# Editing a nanobody against a plasmid maintenance killer protein

The target is a bacterial protein known as plasmid maintenance system killer, and the binder is a nanobody of 113 residues.

Target sequence: MHIGTFRHRGLKRLYEDDDGSLLPAGSVRKLKAILAALQFADNLSQVQTVPGWKLHPLRGGRKGQYSITVTGNWRVTFTFKGNVVTDLNFEDYH

Starting nanobody: QVQLVESGGGLVQPGRSLRLSCAASGYNIRLYYTAWYRQAPGKQRELVASIILAAIKNYADSVKGRFTISRDNGKNTVYLQMNSLKPEDTAVYYCNVNKGDYWGQGTQVTVSS

A model of the two together, with the target as the first chain:
């Protein structure tokens, strides 16, 4: 798999520069692990094996997107097509 | 430049164990992904095990239950614990970091009576 695009500037900075300053300090370690998994895993099935991440597809108007739990209501979301991760976002889920 | 040093190989009897080490060094090296590969004479290099940070581990079917990949926190070192070794495990073992194109000399594992 590989990472193509970001919606979230703080995630992009963490990925490109190893700089978590635009992210909650308590989440930076887990966000690094999620980014490494999305970059280096062979497929989403390997990512799905991580307990507590609750990787799952989204429905309705968000069909084609996936969600990974970070903490509380906060999620990493992304589009996945052709083994490419796009539109990576870090958002509060309601 | 990334430098990779594999170690821990040797000649052992079937059923015995070995522990391989992959030590990575170089400018600004971070071990996000490490994989062990092996290559027997006349065969293509094949993936044996991989680890993403300390979270996601994957194994070839031929080694599941016998081999364990692990990472040392605080060191740039990844290990392959190889238990219940078989003659079919005989190969040169290589490590690879971050799916780069850097390959060391490898470490020879020979399993024979």
């Amino acid at each position: 798999m590989h990472i193509g695009t970001f919606r979230h500037r703080g995630l992009k900075r963490l990925y490109e520069d190893d700089d978590g300053s635009l992210l909650p300090a308590g989440s930076v370690r887990k966000l690094k692990a999620i980014l490494a998994a999305l970059q280096f895993a062979d497929n989403l099935s390997q990512v799905q094996t991580v307990p507590g991440w609750k990787l799952h597809p989204l429905r309705g108007g968000r069909k084609g997107q996936y969600s990974i739990t970070v903490t509380g209501n906060w999620r990493v979301t992304f589009t996945f097509k052709g083994n490419v991760v796009t539109d990576l976002n870090f958002e509060d889920y309601h | 430049q990334v430098q990779l040093v594999e170690s821990g190989g040797g000649l052992v009897q079937p059923g015995r164990s070995l522990r391989l080490s992959c030590a990575a060094s170089g400018y600004n090296i971070r071990l996000y992904y490490t994989a062990w590969y092996r290559q027997a004479p006349g065969k293509q290099r094949e993936l044996v095990a991989s680890i993403i940070l300390a979270a996601i581990k994957n194994y070839a079917d031929s080694v599941k239950g016998r081999f364990t990949i692990s990472r040392d926190n605080g060191k740039n070192t990844v290990y392959l614990q190889m238990n219940s070794l078989k003659p079919e495990d005989t190969a040169v073992y290589y490590c690879n970091v971050n799916k780069g194109d850097y390959w060391g000399q490898g470490t020879q594992v020979t399993v024979s009576s």

The site on the target is mostly helical: R29, A33, A36, A37, F40, Q46, V47 and T49 lie in helices, with A41, D42, V50 and W53 in loops. Numbering runs sequentially along each chain, without an antibody scheme.

All structures and changes in binding here are computed, not measured. Each variant edits the template, meaning the best nanobody so far, and is compared with it.

## K99→F

Q: What happens when the CDR3 lysine becomes aromatic?

A: With K99→F, predicted affinity falls sharply. Lysine lies against target F40 and hydrogen-bonds to its backbone, while the variant finds no reliable placement. Phenylalanine has no side-chain donor, which may explain the loss.

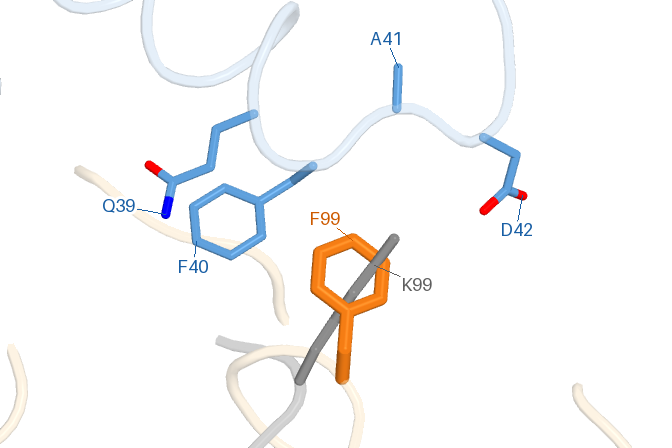
K99→F laid onto the template's pose near target F40 and D42, with the old side chain gray, the new orange and target residues blue. These views use one predicted model apiece and draw its polar contacts as dashes; the discussion ignores those that don't recur across predictions.

## A55→L

Q: What does a longer side chain do here in CDR2?

A: A55→L is predicted to bind more tightly. Alanine makes no lasting contact, whereas leucine reaches target W53, probably covering part of its hydrophobic ring. This becomes the template.

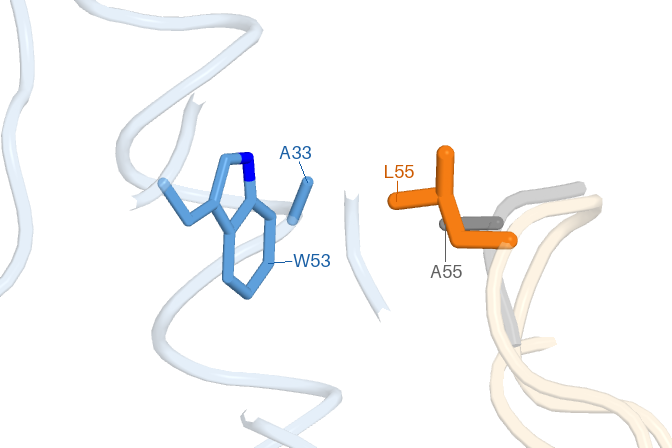
A55→L with target A33 and W53.

## I52→L and N98→R

Q: How do a CDR2 isomer swap and a CDR3 arginine combine?

A: I52→L with N98→R makes the modelled interface deteriorate badly. Leucine keeps target F40 and A41 but loses A36 and A37; arginine, like asparagine, touches F40.

The pose shifts, bringing binder I29 onto target Y15, L35 and A36. Binder R30 loses its salt bridge to target D18, binder Y32 leaves F40, and binder L55 leaves W53. Either edit could be responsible.

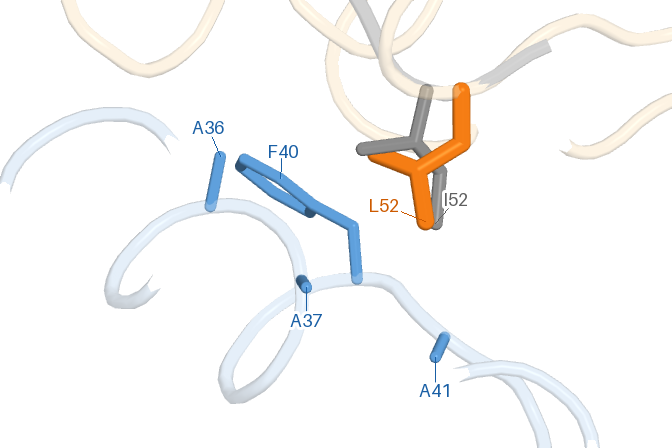
I52→L with target A36, A37, F40 and A41.

## Y32→F and Y33→K

Q: What if both CDR1 tyrosines are replaced?

A: Y32→F with Y33→K leaves predicted affinity about level. Phenylalanine keeps target F40 but loses A36. Lysine also stays against F40, adding a hydrogen bond to its backbone and a salt bridge to target D42, while binder I52 loses target A37. Gains and losses may cancel, and the template stays.

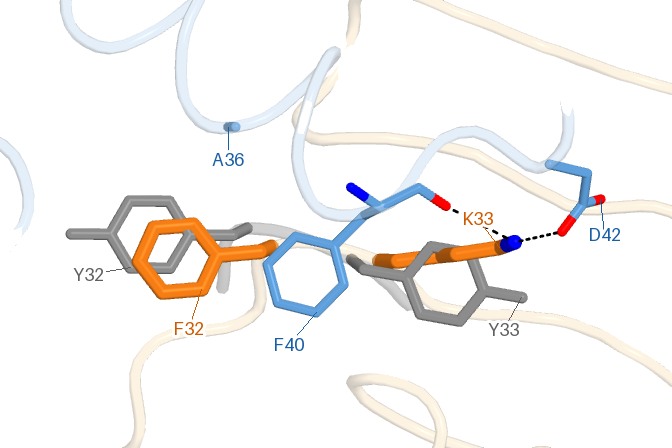
Y32→F and Y33→K with target A36, F40 and D42.

## Y32→F, I52→Y and L55→W

Q: How does the site take new aromatic side chains across CDR1 and CDR2?

A: Together, Y32→F, I52→Y and L55→W are predicted to bind far more weakly, with no dependable pose. The original residues cover target A36, A37, F40, A41 and W53. The larger CDR2 side chains may crowd that surface, though no edit is isolated.

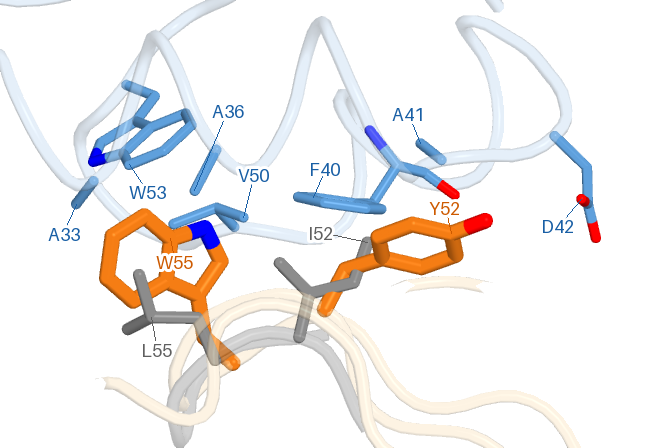
L55→W and I52→Y laid onto the template's pose near target A36, F40 and W53.

## I52→M, L53→M and N58→Q

Q: What do more flexible side chains do in CDR2?

A: Predicted affinity drops steeply with I52→M, L53→M and N58→Q, and the nanobody's placement becomes uncertain. In the template, binder I52 and L53 cover the target's alanine patch, while N58 only grazes target D42 and Q46. Branched side chains may fit those alanines better than methionines do.

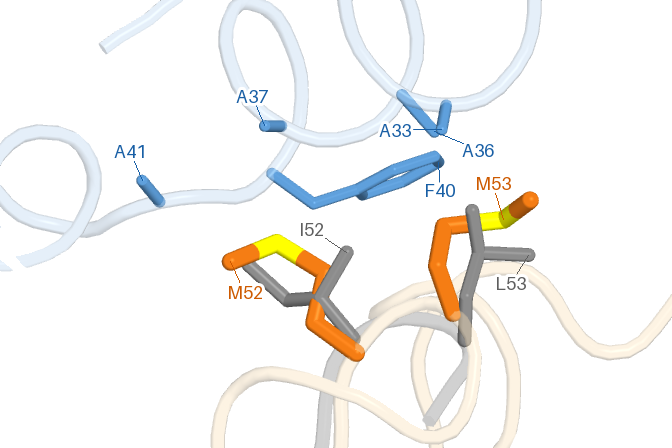
I52→M and L53→M with target A33, A36, A37, F40 and A41.

## Y32→R

Q: What does a positive charge do at this CDR1 position?

A: Y32→R makes little difference to predicted binding. Arginine keeps the contact with target F40 and trades A36 for a hydrogen bond to target Q39. A ring appears optional here. The template is unchanged.

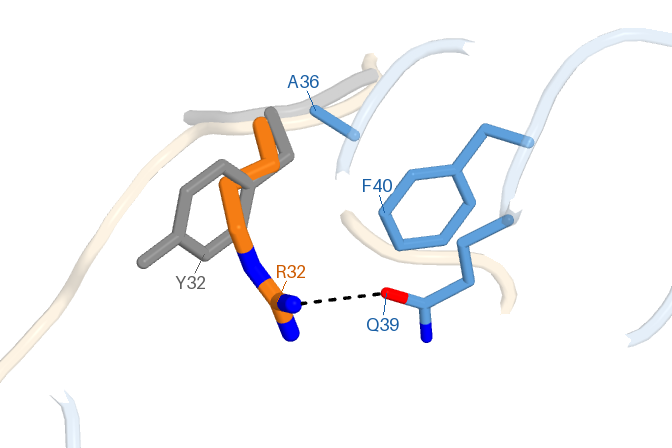
Y32→R with target A36, Q39 and F40.

## K99→V

Q: How does a small hydrophobic residue compare with the CDR3 lysine?

A: K99→V is predicted to bind much more weakly and yields no trustworthy pose. In this template, lysine forms a salt bridge with target D42 besides its packing and backbone hydrogen bond at F40. Neither valine nor phenylalanine can supply those polar interactions, suggesting that the charged tip matters.

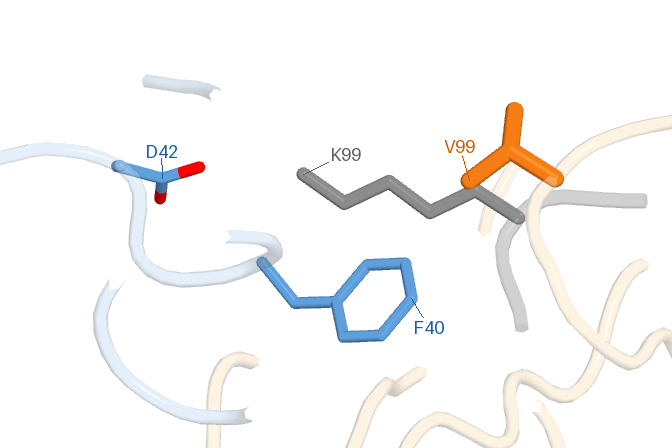
K99→V with target F40 and D42.

## Y32→L and G100→K

Q: What comes of pairing a CDR1 leucine with another CDR3 lysine?

A: The modelled interface improves with Y32→L and G100→K. Leucine retains target F40 and gives up A36, while neither glycine nor lysine at 100 holds a contact. The contacts don't explain the gain, and neither edit can be credited alone. Both enter the template.

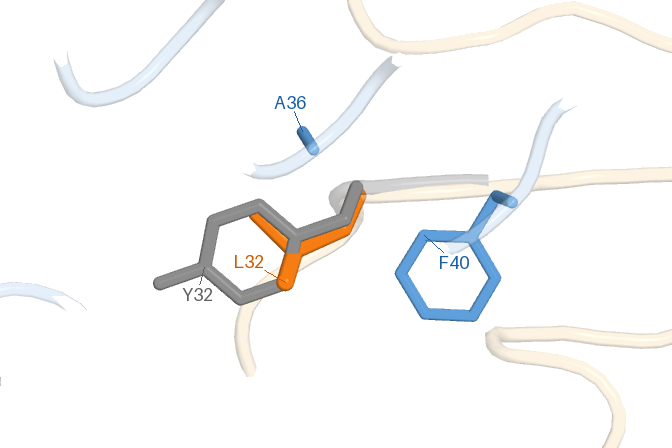
Y32→L with target A36 and F40.

## A54→E and N98→D

Q: What do acidic residues in CDR2 and CDR3 do?

A: With A54→E and N98→D, predicted affinity falls. Glutamate forms a salt bridge with target R29 where alanine had no contact, and aspartate stays against target F40.

Elsewhere, binder I29 settles against target Y15, K32 and L35, while binder R30, L32 and L53 lose target D18, F40 and A36, respectively. Those losses may outweigh the new bridge.

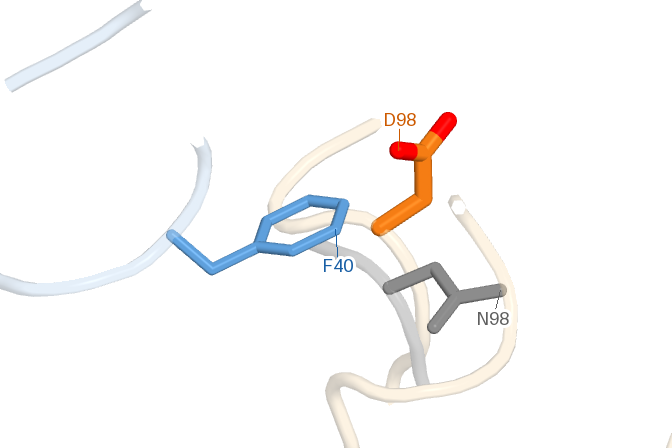
N98→D with target F40.

## L55→F

Q: What if the CDR2 leucine at 55 becomes a ring?

A: L55→F is predicted to bind more weakly. Phenylalanine keeps target W53 and adds A33 and V50, but binder I56 loses target Q46. The ring may nudge its neighbour out of place, so touching more of the target need not mean fitting better.

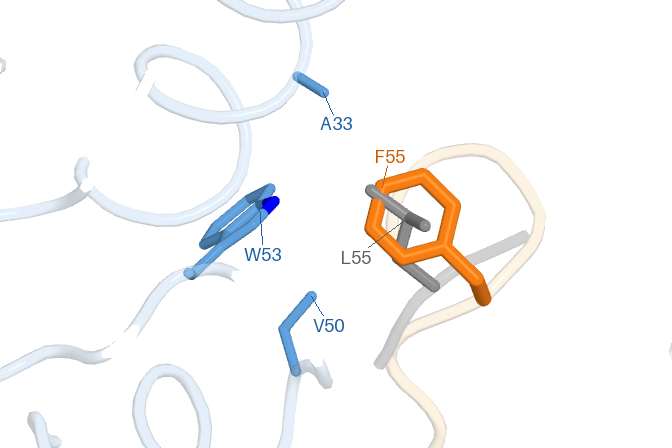
L55→F with target A33, V50 and W53.

## I29→G, A54→E and N98→D

Q: How does the acidic pair behave alongside a CDR1 glycine?

A: Predicted affinity rises with I29→G, A54→E and N98→D, and all three join the template. Positions 29 and 54 make no lasting contact before or after, and aspartate keeps target F40. Binder R30 loses its bridge to target D18 and sits near the like-charged target R29.

These contacts don't explain the gain. However, the acidic pair alone lowered predicted affinity on the same template, so I29→G makes the difference in this background. Glycine may prevent the alternative arrangement in which isoleucine met the target.

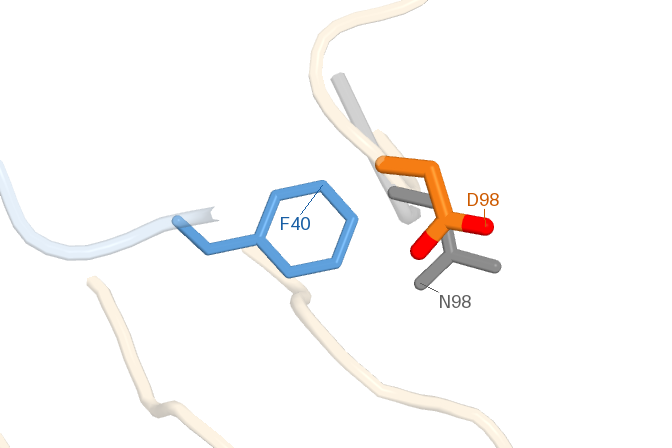
N98→D with target F40.

## T34→M

Q: What does methionine do at this CDR1 position?

A: T34→M leaves predicted binding essentially unchanged. Neither side chain engages the target, and although binder R30 no longer sits near target R29, no benefit shows. The template keeps threonine.

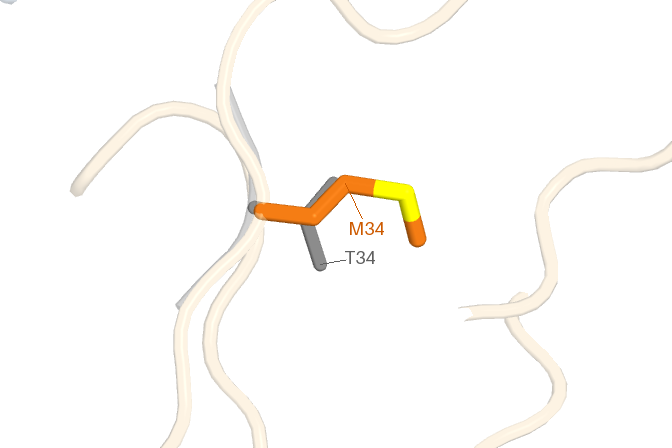
T34→M, with no target residue close enough to draw.

## D98→T

Q: What happens when the CDR3 aspartate becomes threonine?

A: The modelled interface deteriorates with D98→T. Aspartate rests against target F40, as asparagine did, but threonine makes no stable contact. Its shape, branched close to the backbone, may suit that ring poorly.

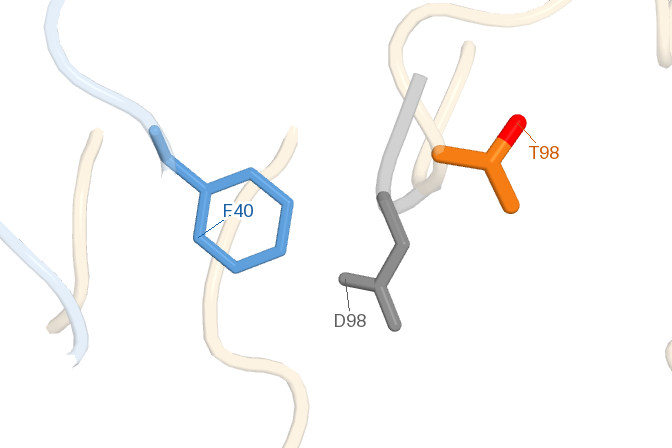
D98→T with target F40.

## L55→R

Q: How does arginine compare with leucine at 55 in CDR2?

A: L55→R sends predicted affinity far down. Leucine sits against target W53, whereas arginine only brushes A33, V50 and W53. A long, charged side chain seems ill suited to this hydrophobic patch.

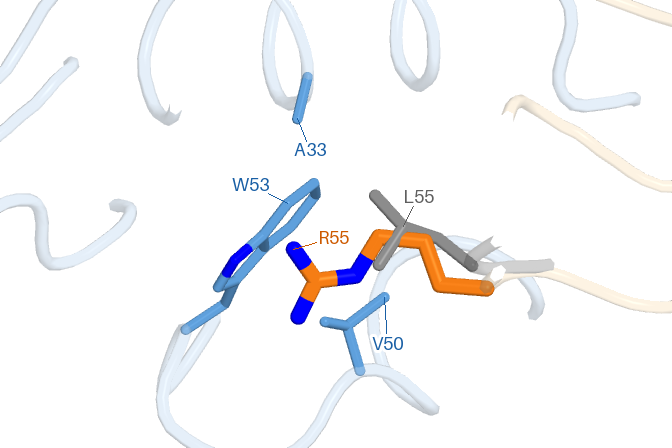
L55→R with target A33, V50 and W53.

## R30→S

Q: What follows from removing this CDR1 charge?

A: R30→S is predicted to bind about as well as the template. Serine makes no lasting contact and removes the like-charge pairing with target R29, which apparently costs little. Arginine stays.

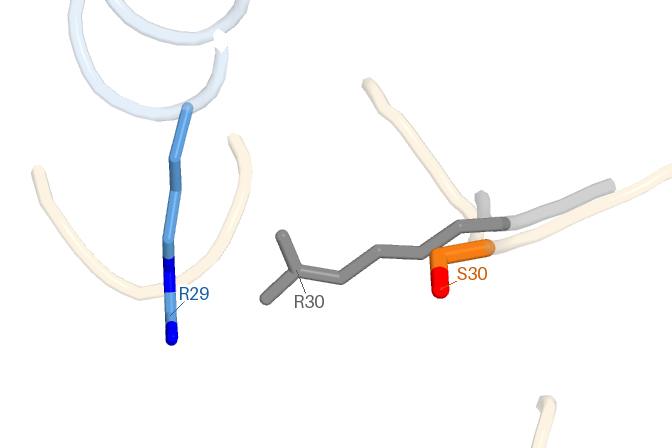
R30→S with target R29.

## The resulting nanobody

The best design carries I29→G, Y32→L, A54→E, A55→L, N98→D and G100→K. It is predicted to bind far more tightly than the starting nanobody, with a confidently modelled interface.

Final sequence: QVQLVESGGGLVQPGRSLRLSCAASGYNGRLLYTAWYRQAPGKQRELVASIILELIKNYADSVKGRFTISRDNGKNTVYLQMNSLKPEDTAVYYCNVDKKDYWGQGTQVTVSS

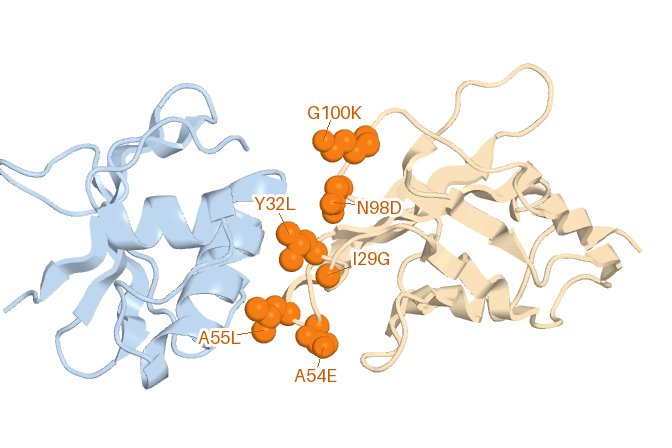
The final complex, with the target pale blue, the binder pale orange and side chains that differ from the start as orange spheres.

## What this target wants

The predictions favor surrounding target F40 with binder positions 32, 33, 52, 98 and 99. Lysine is preferred at 99, where it reaches the F40 backbone and target D42. Aspartate or asparagine keeps position 98 against the ring, while 32 accepts varied side chains.

In CDR2, they favor branched aliphatic residues: I52 and L53 over the target's alanines, L55 against target W53, and I56 against target Q46 and V50. With E54 and D98 present, glycine is preferred to isoleucine at binder position 29.

They disfavor hydrophobic replacements at 99, threonine at 98, and phenylalanine or arginine at 55. Replacing I52 also looks risky, although it was only changed alongside other edits. A new salt bridge alone is no guarantee of tighter predicted binding, particularly when packing is lost elsewhere.